# Reshaping a minibinder against an Ogataea phosphopantetheinyl transferase

The starting design is an 87-residue minibinder that lays a five-stranded sheet against a largely helical face of its target, a 4'-phosphopantetheinyl transferase domain-containing protein from Ogataea.

The target: MSVIAVGTDLHRIGRFAAILARHGLASPHVHRLAARVLHPDRELPGFVRACQQSQLDKCTRALAHSWCVKEALYKTLDTPDQATFAMRHWYKYNHANGRPHVASDSYARHERFLVSLSHDGDYVSSVVVRAHGTN

The starting binder: GVKELLEEIKKYFEKDFDVKSVEEDDDFIHMYAKRGDLRLNIFLLNIDEKIVYFLLDMSSGYADDGEVELEKIIEVLKKFLEEAKKQ

Predicted structure:
């Protein structure tokens, strides 16, 4: 499997925590923010459930992780795909080999986007590797 | 209103940058602005009477994020640009 591109991003988790705490997890405003970042079918429902259960840490990490991964992902894309990029069109999932990946319903190339996340203190970082598909 | 403010902000960057708006709506804009060494990621979402913002210079890693009143967002963007140019 040959690598096409690598992207990385680093982000402060606490900023999302502050926004969520300020507006409250039941707020329609929190939902509007989440809907701009999270995939509507594959990511947003889980976020909404975590909000309904008052799980601030889970909601915060869901936004911060998705944001960080999708910024890193953007950096791996060719210019035409960057021009049509939206965070909510992409989602993170566990591939059959057990490792996290990102995909989009509208990205049709025979490629894979492998993901790794790391945390230290108030920061999350991500690496996205765009590679040719083998299967 | 907010829609006009976001359009004003987009035009402000378009004067000096090659701007690609990847997504926008009446209360939201996510755009990338490129000029020479500056590669800016700008995410602005209106919530009530405020703007939630995430700003990043992808070339240097310089970033700023927060939430400010509508009338203050242009000042925030100008300070971000000034600091990003120093990197």
């Amino acid at each position: 499997m040959s690598v096409i591109a690598v992207g990385t991003d680093l982000h402060r988790i606490g900023r999302f925590a502050a926004i969520l705490a300020r507006h409250g997890l039941a707020s329609p405003h929190v939902h509007r923010l989440a809907a701009r970042v999270l995939h509507p079918d594959r990511e947003l429902p889980g976020f909404v459930r975590a909000c309904q259960q008052s799980q601030l840490d889970k909601c915060t990490r869901a936004l911060a992780h998705s944001w960080c991964v999708k910024e890193a992902l953007y950096k791996t894309l060719d210019t035409p795909d960057q021009a049509t990029f939206a965070m909510r069109h992409w989602y993170k999932y566990n591939h059959a080999n057990g490792r996290p990946h990102v995909a989009s319903d509208s990205y049709a190339r025979h490629e894979r986007f492998l993901v790794s996340l790391s945390h230290d203190g108030d920061y999350v970082s991500s690496v996205v590797v765009r590679a040719h598909g083998t299967n | 209103g907010v829609k006009e403010l976001l359009e004003e902000i987009k035009k402000y960057f378009e004067k000096d940058f090659d701007v690609k708006s990847v997504e926008e709506d009446d209360d939201f804009i996510h755009m990338y602005a490129k000029r020479g060494d500056l590669r800016l990621n700008i995410f602005l979402l209106n919530i009530d009477e405020k703007i939630v913002y995430f700003l990043l210079d992808m070339s240097s890693g310089y970033a700023d994020d927060g939430e400010v009143e509508l009338e203050k967002i242009i000042e925030v963007l100008k300070k971000f640009l000034e600091e990003a140019k120093k990197q």

In the middle of the sheet, binder Phe43, Leu45 and Phe54 cover a hydrophobic patch that includes target Phe16, Leu33 and Trp67. Around it, acidic binder residues pair with target arginines, while binder Tyr32 and Asn41 hydrogen-bond to target Glu71.

All structures and binding effects here come from a computer model, and none was measured. Each round mutates the parent sequence, the best binder so far, and is judged against it.

## Phe28→Arg/Asn41→Asp

What happens when two neutral positions gain a charge? Predicted binding is greatly reduced, and the model cannot place the binder reliably. Phe28, on strand 2, rested against target Arg36, and Asn41, on strand 3, hydrogen-bonded to target Glu71. Each replacement would face a like charge, so either could be responsible.

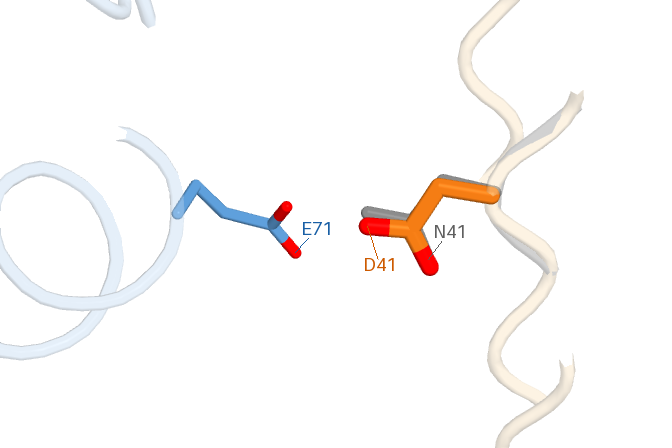
Asn41→Asp by target Glu71, with the variant laid onto the earlier pose; in close-ups, old side chains are gray, new ones orange and target residues blue. These views use one predicted model apiece and draw its polar contacts as dashes; only those that persist from model to model count as bonds in the text.

## Asp25→Glu/Gly66→Lys

How do a longer acid on strand 1 and a lysine on strand 5 fare? Computed binding goes down. Asp25 formed a salt bridge with target Arg36, which Glu25 only grazes, so charge alone seems insufficient. Lys66 finds no lasting partner and may share the blame.

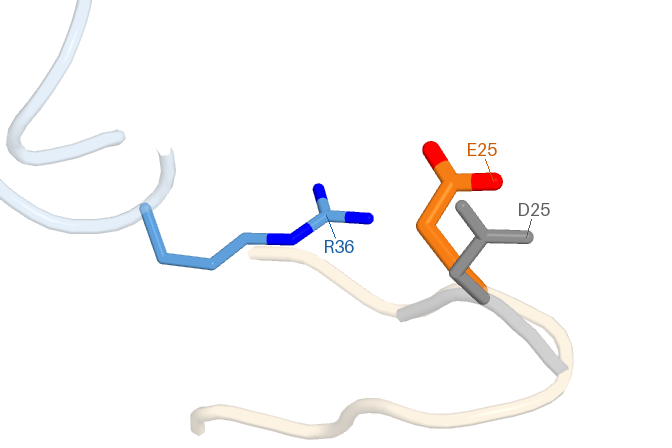
Asp25→Glu beside target Arg36.

## Asp25→Arg/Asp48→Thr

What if two aspartates are replaced? The variant is inferior by the score. Arg25 trades a salt bridge for likely repulsion from target Arg36 and Arg88. In a loop, Thr48 still touches target His29 but loses the aspartate's hydrogen bond. Both changes could be costly.

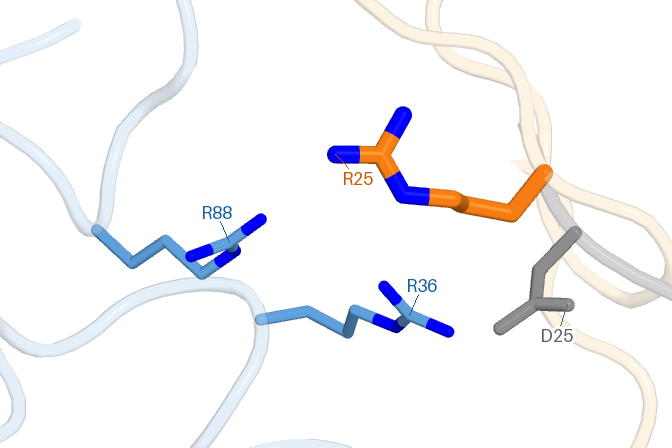
Asp25→Arg with target Arg36 and Arg88.

## His30→Leu/Asp65→His

How does moving a histidine from strand 2 to strand 5 play out? Computed binding goes down sharply, leaving no dependable pose. His30 had little target contact, whereas Asp65 bridged target Arg12 and Arg15. The missing acid is the likelier cause, though it is not tested alone.

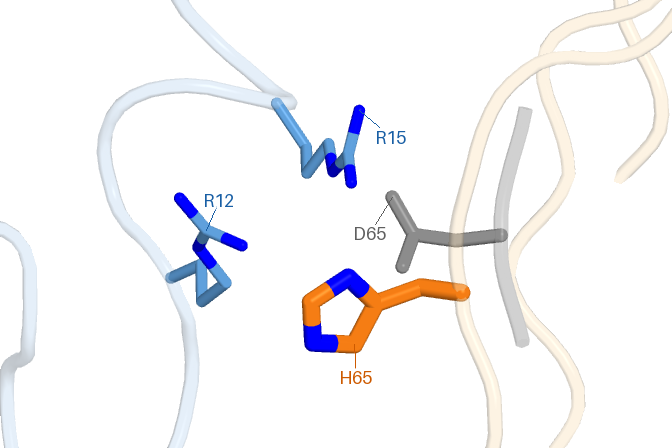
Asp65→His near target Arg12 and Arg15.

## Leu45→Met

Does a more flexible side chain matter on strand 3? Predicted binding is essentially unchanged. Met45 keeps leucine's contact with target Leu33 and adds target Arg32, while binder Asp27 loses its bridge to target Arg36. Either greasy side chain seems to fit, and the parent sequence keeps leucine.

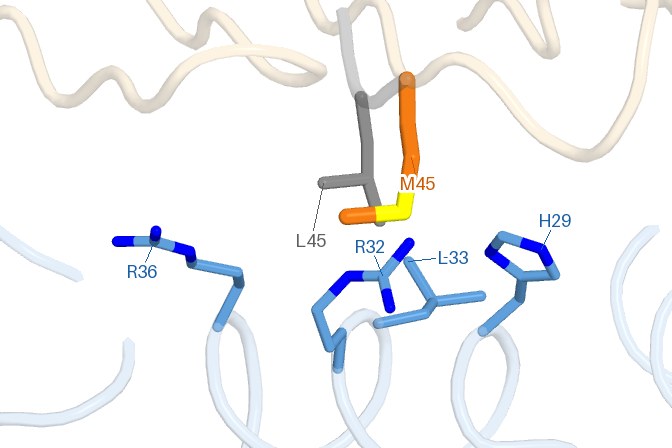
Leu45→Met among target His29, Arg32, Leu33 and Arg36.

## Glu67→Leu

What does a hydrophobic residue do here on strand 5? Predicted binding is severely reduced, and the binder's placement becomes uncertain. Glu67 made a salt bridge with target Arg22 and a hydrogen bond with target His23. Leucine can make neither, which probably explains the drop.

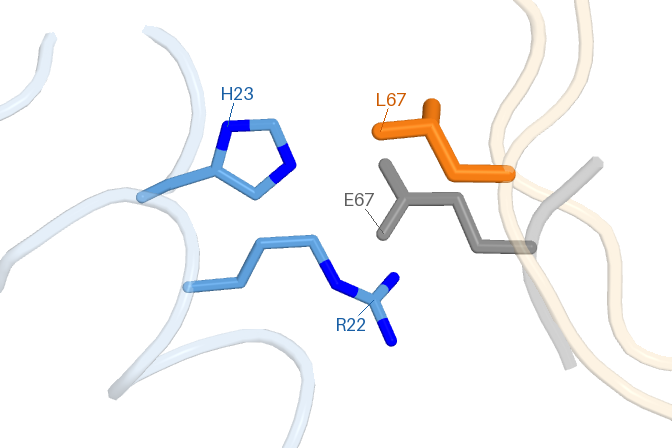
Glu67→Leu next to target Arg22 and His23.

## Phe54→Leu

What follows from shrinking a central side chain on strand 4? Predicted binding is improved. Phe54 touched target His11, Arg15, Phe16 and Trp67, and Leu54 retains the last two. Far along the sheet, binder Ser21 gains hydrogen bonds to the backbone of target Gln82 and Phe85. Less bulk may let the whole sheet settle better. Leu54 joins the parent sequence.

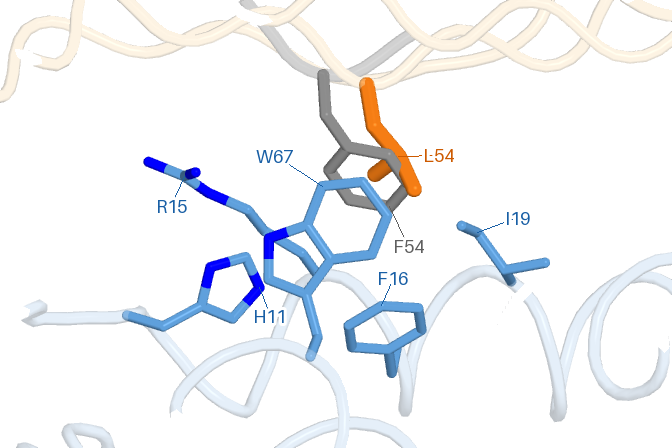
Phe54→Leu amid target His11, Arg15, Phe16, Ile19 and Trp67.

## Val52→Ile

Does one extra carbon on the same strand register? Yes, computed binding goes up. Val52 scarcely reached target Ile19 and His23, but Ile52 sits against Ile19, apparently filling a gap while keeping the branched shape that strands favor. The backbone of binder Leu55 also gains a hydrogen bond to target Arg15. Ile52 is carried forward.

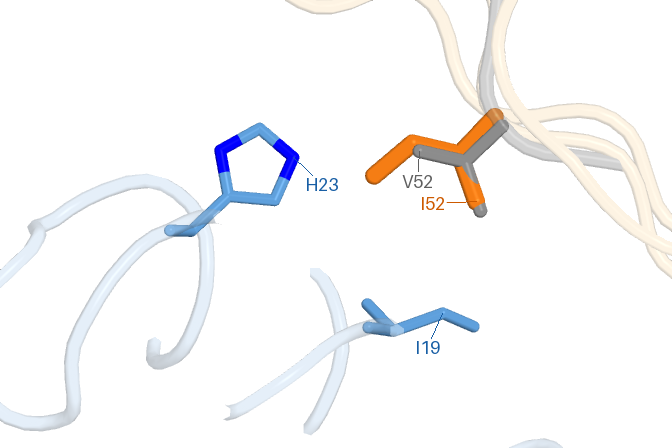
Val52→Ile facing target Ile19 and His23.

## Asp27→Gln/Ala63→Leu

How about a neutral loop residue and more bulk on strand 5? The pair is far inferior by the score. Asp27 bridged target Arg32 and Arg36, while Gln27 merely brushes Arg32. Leu63 reaches target His11, but nearby binder Asp65 loses its bridge to target Arg12. Both mutations may therefore disrupt charge pairs.

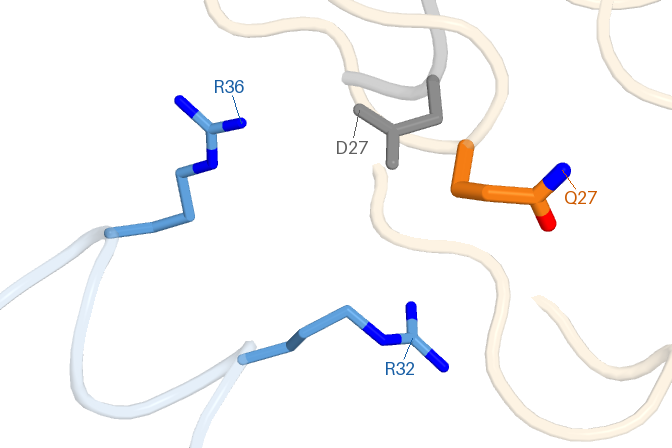
Asp27→Gln with target Arg32 and Arg36.

## Leu54→Trp

What does the largest side chain do at this position? Computed binding goes down steeply. Trp54 touches target Phe16, Ile19, Leu33 and Trp67, but binder Tyr32, Phe43 and Leu45 each lose a contact. The big ring may prop the sheet away from the target.

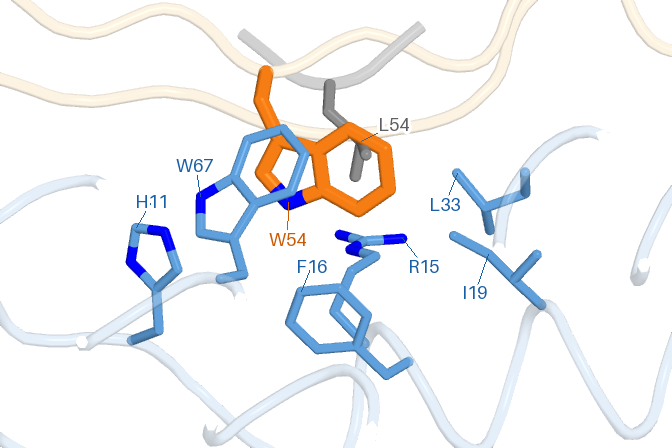
Leu54→Trp surrounded by target His11, Arg15, Phe16, Ile19, Leu33 and Trp67.

## Leu45→Gln/Leu54→Tyr

And if both leucines take on polar groups? Predicted binding is much reduced. Gln45 gives up packing against target Arg32 and Leu33 for a hydrogen bond to target Arg36. Tyr54 keeps target Trp67 but leaves Phe16. Both appear to uncover the hydrophobic patch, and their effects cannot be separated.

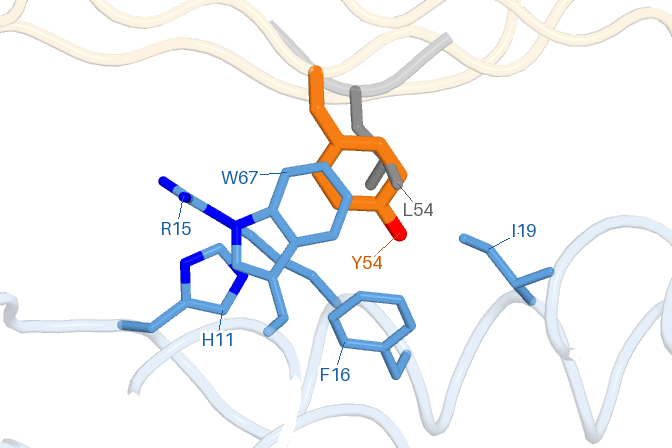
Leu54→Tyr with target His11, Arg15, Phe16, Ile19 and Trp67.

## Tyr32→Phe/Leu56→Asp

What comes of removing a hydroxyl on strand 2 and adding an acid on strand 4? Predicted binding is greatly improved. Phe32 loses the hydrogen bond to target Glu71 but stays against target Tyr74 and Phe85. Where Leu56 hardly met the target, Asp56 forms a salt bridge with its Arg15 and a hydrogen bond with its Trp67, plausibly outweighing the like charge of nearby target Glu71. This round cannot divide the credit, and both mutations enter the parent sequence.

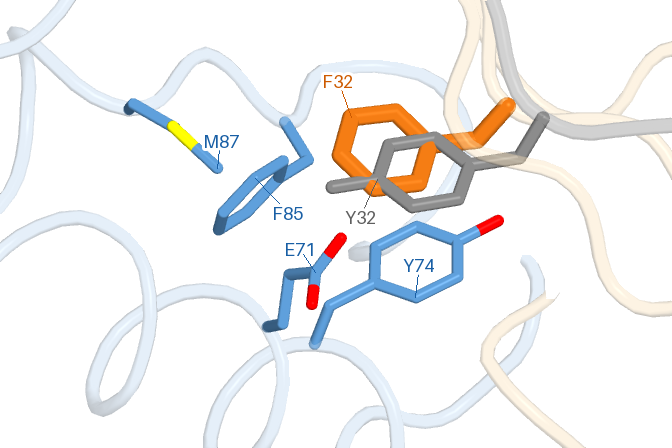
Tyr32→Phe among target Glu71, Tyr74, Phe85 and Met87.

## His30→Tyr/Arg39→Asn

What if strand 2 gains a larger ring and strand 3 sheds a charge? Computed binding goes down. Tyr30 touches target Met87 just as histidine did. Asn39 removes a like-charge pairing with target Lys75, but also arginine's packing against it. That loss or the ring's bulk could be the cause.

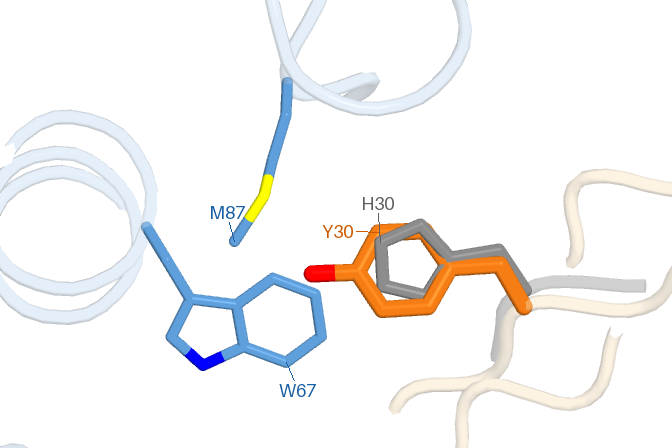
His30→Tyr near target Trp67 and Met87.

## Leu54→Ile

Does the branch point matter when size stays constant? Predicted binding holds about level. Ile54 keeps target Ile19 and Trp67, though it lets go of Phe16. A medium aliphatic side chain seems sufficient, and leucine stays.

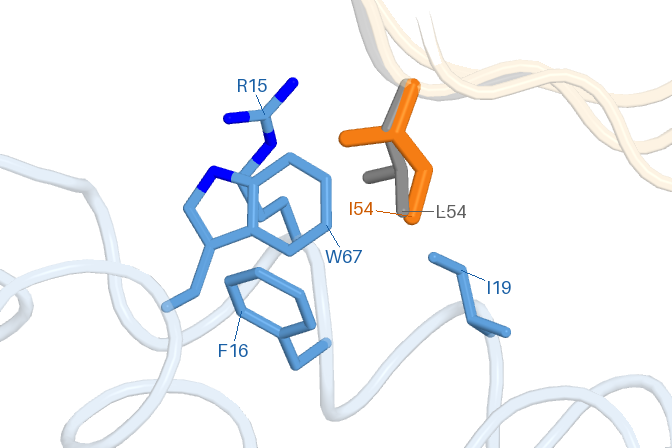
Leu54→Ile with target Arg15, Phe16, Ile19 and Trp67.

## Asn41→Ser

How does a shorter polar residue compare? The two are about even by the score. Ser41 preserves the hydrogen bond to target Glu71 and loses contact with target Trp67, which binder His30 picks up. A neutral hydrogen-bond donor may be all this spot needs. The parent sequence retains asparagine.

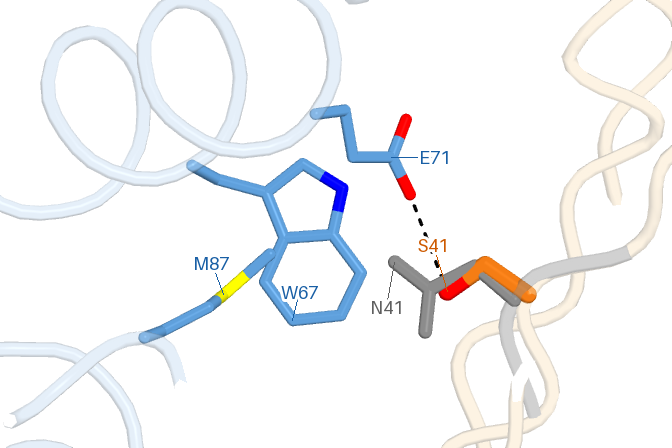
Asn41→Ser beside target Trp67, Glu71 and Met87.

## Leu45→Ile/Leu54→Phe

What happens when the original ring returns alongside an isoleucine? Computed binding goes down a long way. Ile45 keeps leucine's partners and Phe54 adds target Arg15, but binder Asp56 loses its salt bridge to that arginine. Crowding at 54 would fit the earlier rounds, although Ile45 may contribute.

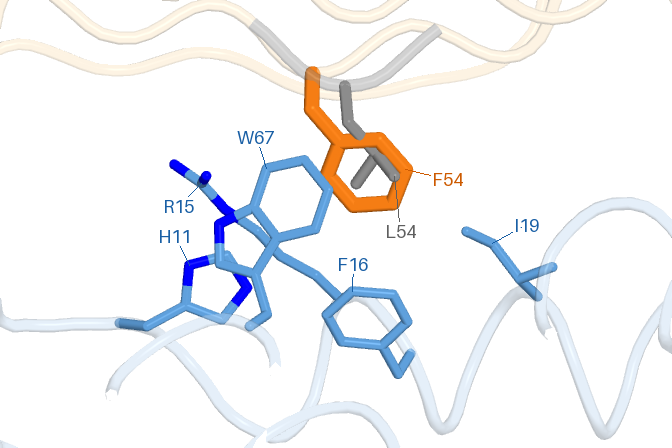
Leu54→Phe amid target His11, Arg15, Phe16, Ile19 and Trp67.

## Phe32→Tyr

What does the hydroxyl do now that Asp56 is present? Predicted binding is reduced. Tyr32 lies against target Tyr74 and Phe85, as phenylalanine did, without recovering its hydrogen bond to target Glu71. An unpaired hydroxyl may be costly to bury. This single reversal shows that Phe32 itself helps the prediction in this background.

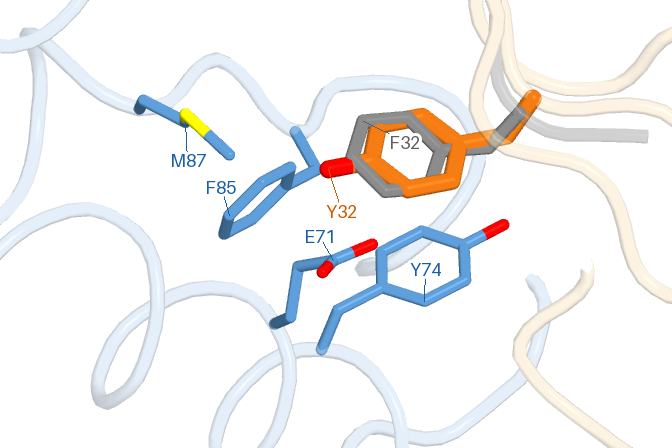
Phe32→Tyr with target Glu71, Tyr74, Phe85 and Met87.

## Leu45→Pro

What does proline do within strand 3? It is far inferior by the score. Pro45 loses leucine's hold on target Arg32 and Leu33, and the binder shifts. Salt bridges from binder Glu23 and Asp25 to target Arg36 break, as does that from binder Asp27 to target Arg32. Lacking a backbone NH, proline probably distorts the strand.

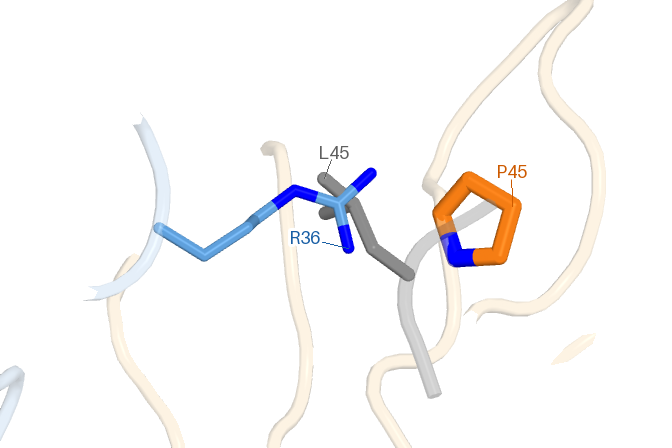
Leu45→Pro near target Arg36, with the old binder laid onto the new pose.

## What this target wants

The best design carries Tyr32→Phe/Val52→Ile/Phe54→Leu/Leu56→Asp. Its predicted binding is greatly improved over the start, and its interface is modelled with confidence.

The final binder: GVKELLEEIKKYFEKDFDVKSVEEDDDFIHMFAKRGDLRLNIFLLNIDEKIIYLLDDMSSGYADDGEVELEKIIEVLKKFLEEAKKQ

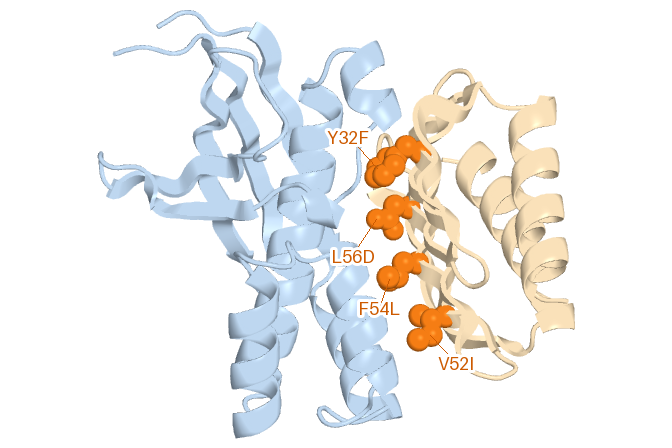
The final complex, with the target pale blue, the binder pale orange and side chains that differ from the start as orange spheres.

The predictions favor a closely fitted hydrophobic center. Over target Phe16, Ile19, Leu33 and Trp67, that means binder Ile52, leucine or isoleucine at 54, and leucine or methionine at 45, beside the untested Phe43. Binder Phe32 suits target Tyr74 and Phe85, and asparagine or serine at 41 suits target Glu71.

Around that center, they favor acids facing the target's arginines: binder Glu23, Asp25 and Asp27 toward Arg32, Arg36 and Arg88, and binder Asp56, Asp65 and Glu67 toward Arg12, Arg15 and Arg22. Only Glu67 was changed alone, so the evidence for the others is less direct.

They argue against aromatic rings at binder position 54, proline at 45, a hydroxyl at 32 alongside Asp56, and removing or reversing the charges that meet those arginines.